Designing a minibinder against interferon phi 1

The target is interferon phi 1 from Holostei, with this sequence: METTSLWKCLFLLLCSQTCALGCRWIANGYNIVSRDALSLINKMGGEIVVDTGDVRFPQPLYNRARKMSMEHKIAFVNENFRHLLHLYAGNLDSVTWDRSLLNEFTEVLHRQAREMRSCAGTKQAPKKQHKKLQAYFKKLEKSILKKTKYSADAWEIVRHHVIRHLQELNRLANLMRKEMQKL

The starting binder is: MKIIKSKKDIEKIIEEDDKKAKKDDDEESVAILRVEIERKNGEKQSYFAVVGPPDEDNYGDELGVKKGRKLIIDTKLLSEEQLKKYKEAKKDLD

Folding the sequences together gives this model.
Amino acid sequence: METTSLWKCLFLLLCSQTCALGCRWIANGYNIVSRDALSLINKMGGEIVVDTGDVRFPQPLYNRARKMSMEHKIAFVNENFRHLLHLYAGNLDSVTWDRSLLNEFTEVLHRQAREMRSCAGTKQAPKKQHKKLQAYFKKLEKSILKKTKYSADAWEIVRHHVIRHLQELNRLANLMRKEMQKL
Amino acid sequence: MKIIKSKKDIEKIIEEDDKKAKKDDDEESVAILRVEIERKNGEKQSYFAVVGPPDEDNYGDELGVKKGRKLIIDTKLLSEEQLKKYKEAKKDLD
């Protein structure tokens, strides 16, 4: 009975802490890794010599995400990192970037994605949000990268889109951390 | 790439984006673009910039505003030397 009661108390404590915090990675690790990612992607890039493409940055998705539940915010961040990993999965032969910095950036991106996937589990952002995010990344890849056969200039445009995504995700993560502290 | 020699050029960039965003029914989204500021002494430096709606916190410096829409220079991507040149170029526009 006492042993069973201790296990029930431990289980309830672990469940309560997980539910109350939502995501320990957001509280304890996200900011450090986010800072590293922003530093690396900024240092690894080249200069843009052409105009940007006709793909606008989806600020409304981030504006809406700030108003979502903690569960949906976690899912939205996780979905973003899945898309970012996909962008950098291949077709990088033409970039002029430092390859060591690119490898470090990719490793940091994998760490963020892995940790956020663990927080989100099987949860997804609202369907409308999910579809719009998917459409944006598909357009970014097709209209900028594929259209130019993954040219170095196209990768610089995409790099600036990704920098802004990482900045907005960092702002969202900061908001999430503050919200967790109130719980 | 958009060229900026005066405040009129800033306003033109913002107005062009406003028209495009309205045509596409996408006024809340942000345009990402490259701009070059040409100083009176002929010096040129280019920057990563955004044009967007008025009420967003931004990671950069507001170069201009027209009808509530803002042109923001991403100054966090700049070295100290580049930031100094940007500040001098911005002063020339005033």

All structures and binding effects described here are computed predictions, not laboratory measurements.

The first trial changes Ala21 to Glu in the binder's first helix, which is predicted to leave it about as potent at binding as the starting design, our initial baseline. Alanine only grazes the target's Arg56, while glutamate rests against it. Elsewhere, binder Asp55 gains a salt bridge to target Arg66, but binder Lys20 and Asp26 lose theirs to target Asp54 and Arg56. The gains and losses may cancel, and Ala21 stays.

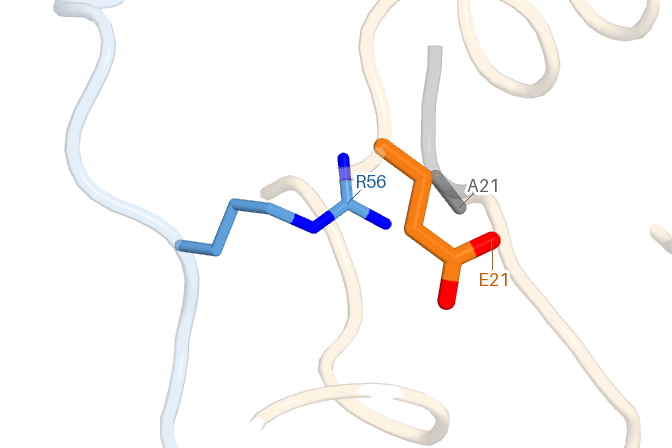
Ala21 to Glu beside target Arg56, with the old side chain in gray, the new one in orange and the target in blue. Only one of the repeated predictions is pictured each time, with dashes for its possible hydrogen bonds; the text follows the consensus of the predictions, so the two can differ.

Next comes Val30 to Glu, in a binder loop. Here the replacement keeps predicted binding steady. Both residues form a backbone hydrogen bond with target Phe57 and lie against Phe57 and Gln59. Glutamate adds a salt bridge to target Arg164, perhaps offset as binder Ser29 loses a hydrogen bond to target Arg56 and binder Tyr59 loses its packing against target Arg171. Val30 is retained.

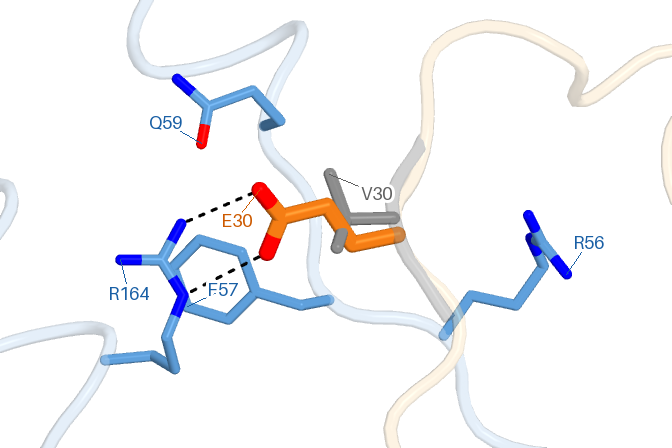
Val30 to Glu, with target Arg56, Phe57, Gln59 and Arg164.

The binder is then modified through Lys76 to Glu, also in a loop, and its predicted affinity rises. Lysine has no lasting contact with the target, whereas glutamate hydrogen-bonds to target Gln167 and forms a salt bridge with target Arg171. Reversing the charge probably suits this spot because it faces a positive arginine. Binder Asp55 also picks up polar contacts with target Gln59 and Arg66. Glu76 joins the baseline.

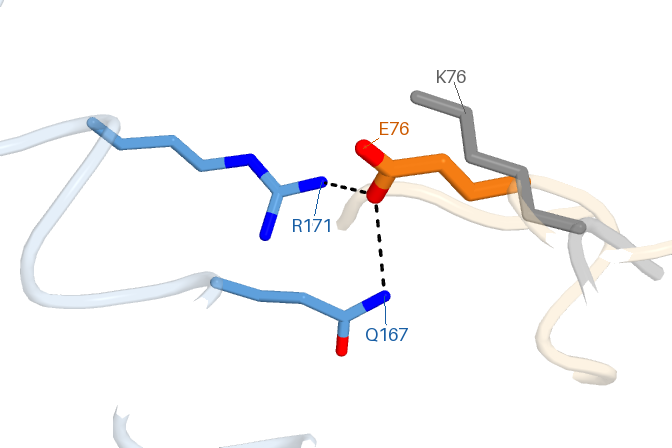
Lys76 to Glu, with target Gln167 and Arg171.

Next door, the computed effect of Leu77 to Ser is reduced target engagement. Leucine sits against target Asn42, and serine trades that packing for a hydrogen bond to the same residue. Binder Glu76 loses its hydrogen bond to target Gln167, and binder Asp57 its salt bridge to target Arg66. A small polar group seems a poor substitute for leucine's nonpolar surface, so Leu77 stays.

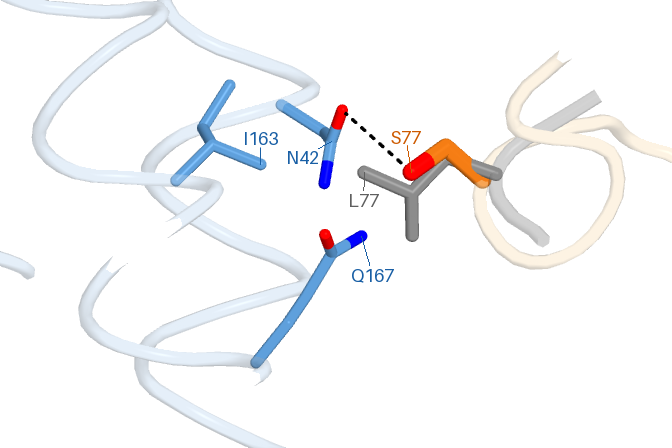
Leu77 to Ser, with target Asn42, Ile163 and Gln167.

Changing the loop residue Asp26 to Pro is expected to make the binder less potent at binding than the baseline. Aspartate lies against target Arg56, but proline holds no contact with the target. Binder Asp25 steps in with packing and a salt bridge to that arginine, apparently without making up the loss. Proline's ring may also restrict the loop unfavorably. The replacement is dropped.

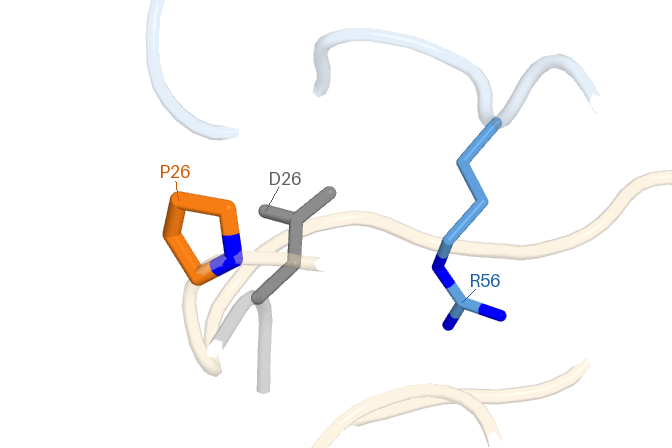
Asp26 to Pro, with target Arg56.

Another loop trial takes binder Glu56 to Phe. Here the replacement raises predicted binding. Glutamate has no consistent partner, and phenylalanine only brushes target Gln59 and Arg164. Binder Asp55 and Asp57 actually lose their salt bridges to target Arg66, so the contacts do not readily explain the gain, though the ring may cover a little more of the target's surface. Phe56 is carried forward alongside Glu76.

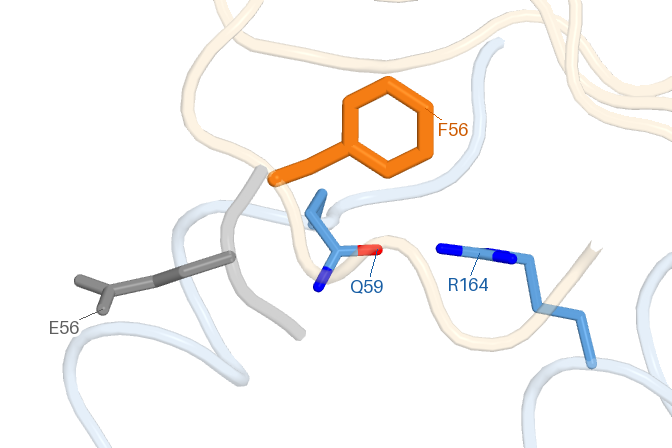
Glu56 to Phe, with the old binder laid onto the new pose beside target Gln59 and Arg164.

With Ile32 to Leu, the binder is modified on its second strand, and its modelled affinity rises. Both side chains nestle among target Phe57, His160, His161 and Arg164. Leu32 also makes a backbone hydrogen bond to target Thr52, seen in the starting design but absent from the baseline. The two residues are the same size and branch at different carbons, so a better shape match is a plausible reason. Leu32 enters the baseline.

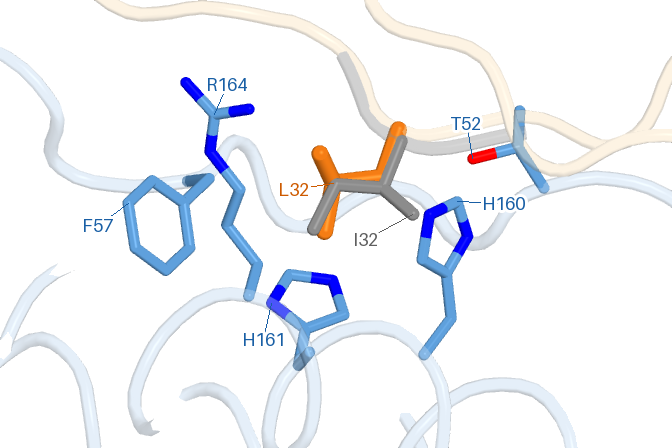
Ile32 to Leu, with target Thr52, Phe57, His160, His161 and Arg164.

On the same strand, Ala31 to Lys leaves computed target engagement comparable to the baseline. Alanine skims target Arg56, while lysine reaches target Asp54 to form a salt bridge. The backbone bond from binder Leu32 to target Thr52 disappears. Charge pairs must compete with water, which may be why this one brings no net benefit. Ala31 stays.

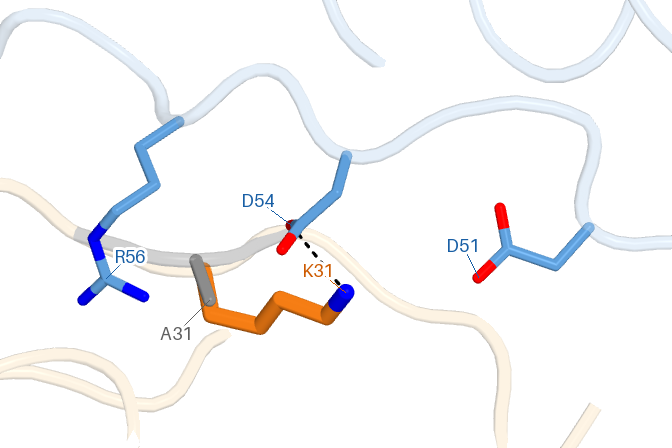
Ala31 to Lys, with target Asp51, Asp54 and Arg56.

In the first helix, Asp17 to Glu is predicted to leave the binder about equally potent at binding. The longer side chain gives up aspartate's salt bridge to target Arg56, and binder Ser29 and Leu32 lose their hydrogen bonds to the target. However, binder Asp24 and Asp26 now pair with Arg56, suggesting that nearby acidic residues can cover for one another. The baseline keeps Asp17.

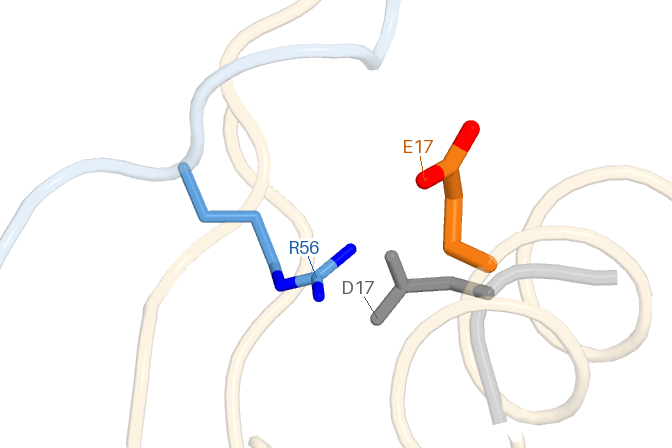
Asp17 to Glu, with target Arg56.

The next trial changes binder Leu32 to His. Here the replacement lowers predicted binding sharply. Histidine touches the same target residues as leucine and keeps the backbone bond to target Thr52, so the contacts alone do not account for the fall. A polar, flat ring may be costly to bury where a nonpolar, branched side chain fits well. Leu32 remains.

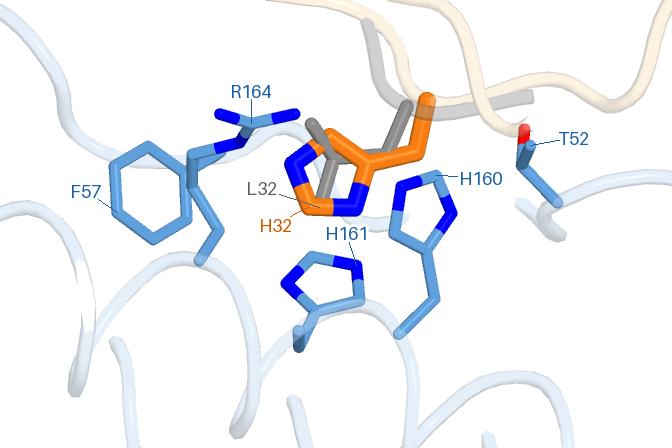
Leu32 to His, with target Thr52, Phe57, His160, His161 and Arg164.

When the binder is modified through Leu77 to Tyr, its computed affinity falls. Tyrosine leaves target Asn42 to lie against target Leu38 and Gln167 and hydrogen-bond to Asn170. Binder Arg34 and Ser46 gain contacts with target Glu47, but binder Glu76 loses its hydrogen bond to Gln167, just as it does with serine at position 77. Leucine may help to position its neighbor, and it is kept.

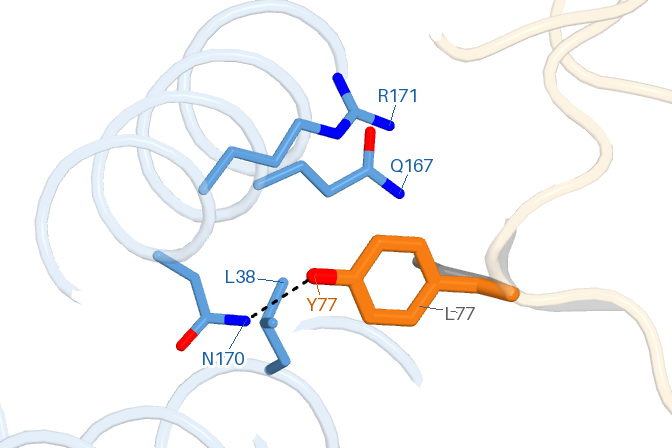
Leu77 to Tyr, with the old binder laid onto the new pose beside target Leu38, Gln167, Asn170 and Arg171.

In the same loop, the predicted effect of Asp74 to Gln is greatly reduced target engagement. Aspartate hydrogen-bonds to target Gln167, while glutamine finds no stable partner. The binder shifts on the target, losing the hydrogen bonds from its Glu76 to Gln167 and from its Leu32 to target Thr52. The short, charged side chain may anchor this loop and, through it, the wider pose. Asp74 stays.

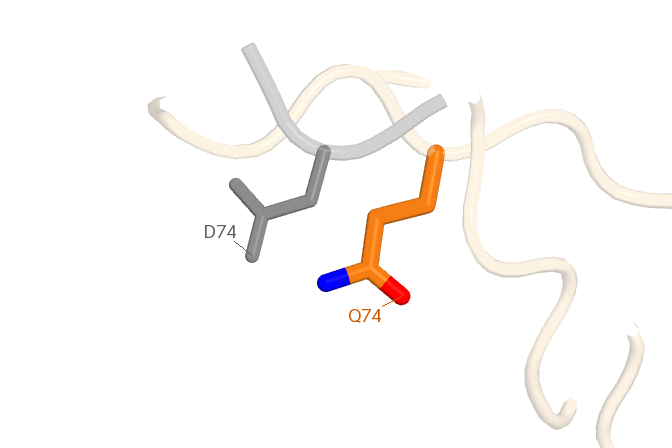
Asp74 to Gln, with the old binder laid onto the new pose.

Val30 to Glu, now tried on a baseline carrying Leu32, Phe56 and Glu76, is expected to make the binder less potent at binding. As before, glutamate keeps the contacts with target Phe57 and Gln59 and adds a salt bridge to target Arg164, while binder Ser29 loses a hydrogen bond to target Arg56. These contacts do not explain why a once neutral replacement now hurts, though Leu32 and Phe56 may have altered the surroundings of Arg164. Val30 is retained.

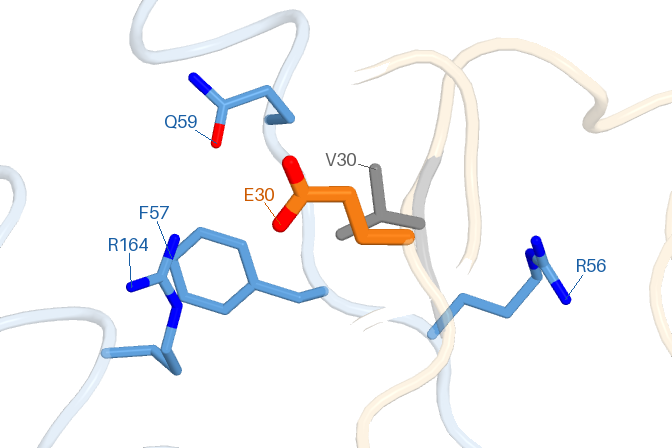
Val30 to Glu, shown with target Arg56, Phe57, Gln59 and Arg164.

Back on the second strand, a trial changes Leu32 to Tyr. Here modelled binding drops steeply. The prediction cannot place this binder reliably on the target, so no new contacts can be described. Tyrosine may be too bulky and polar for the space leucine fills between target Phe57 and the helix bearing His160. The replacement is not kept.

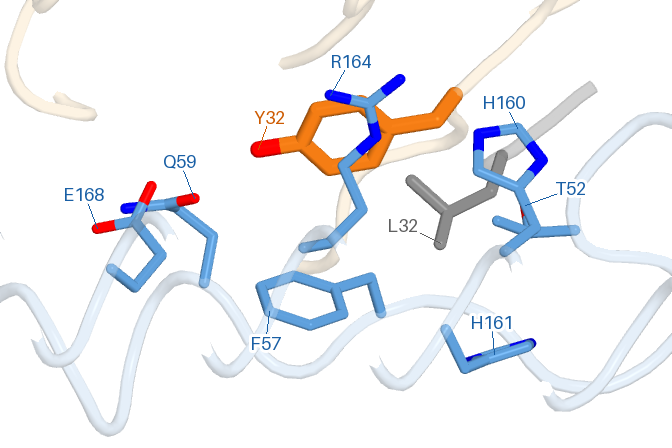
Leu32 to Tyr, with target residues including Phe57, His160, His161 and Arg164.

Through Glu28 to Gln the binder sheds a charge in a loop, and its predicted affinity holds steady. Either residue makes only glancing contact with target Gln59 and Pro60, so the charge probably matters little. The backbone bond from binder Leu32 to target Thr52 again vanishes without apparent cost. Glu28 stays.

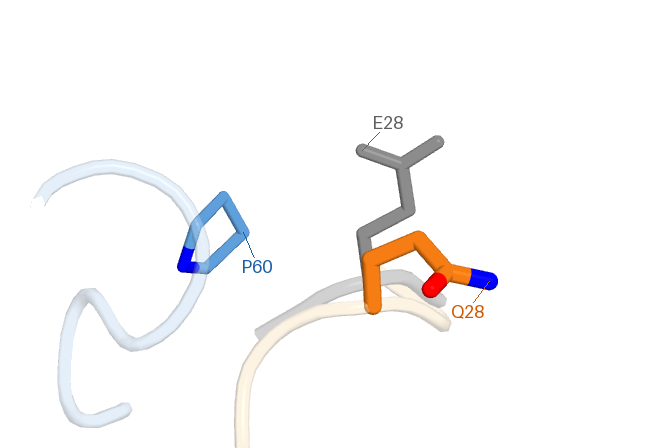
Glu28 to Gln, with target Pro60.

On the binder's third strand, the computed effect of Ala49 to Leu is far weaker target engagement. Both residues just reach target His160, and binder Ser29 loses a hydrogen bond to target Arg56, which hardly explains so large a drop. The bigger side chain might disturb the binder's own packing. Ala49 is retained.

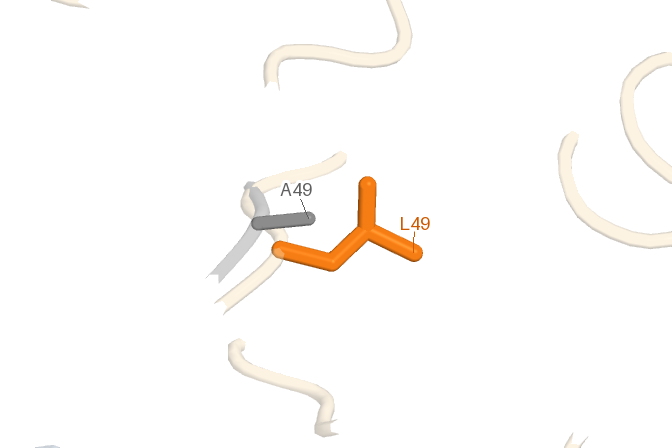
Ala49 to Leu in the binder.

The best design overall combines Ile32 to Leu, Glu56 to Phe and Lys76 to Glu. It is predicted to bind far better than the starting design, and its interface is modelled with confidence.

Its sequence is: MKIIKSKKDIEKIIEEDDKKAKKDDDEESVALLRVEIERKNGEKQSYFAVVGPPDFDNYGDELGVKKGRKLIIDTELLSEEQLKKYKEAKKDLD

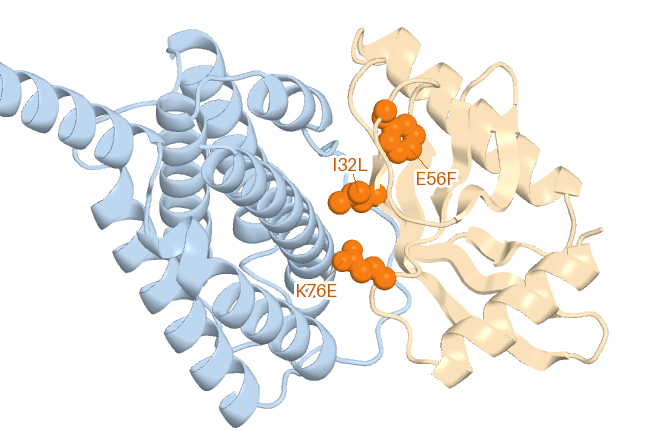
The whole final complex, with the target in pale blue, the binder in pale orange and the side chains that differ from the start as orange spheres.

Against this target, the predictions favor a medium-sized nonpolar side chain at binder position 32, set among target Phe57, His160, His161 and Arg164. Leucine does better than isoleucine, while histidine and tyrosine do much worse. Nearby, binder Val30 pairs its backbone with target Phe57, binder Phe48 rests against target His160 and Ile163, and phenylalanine is preferred to glutamate at binder position 56, beside target Gln59.

Facing target Gln167 and Arg171, the predictions favor acidic side chains, namely binder Asp74 and Glu76, followed by a nonpolar Leu77 against target Asn42. Target Arg56 is met by the binder's acidic and polar Asp17, Asp26 and Ser29, an arrangement that tolerates some exchange of partners.

The replacements to avoid include proline at binder position 26, glutamate at 30, polar rings at 32, leucine at 49, glutamine at 74, and serine or tyrosine at 77. An added salt bridge or hydrogen bond does not by itself raise predicted binding, and seems most useful where a side chain previously had no partner.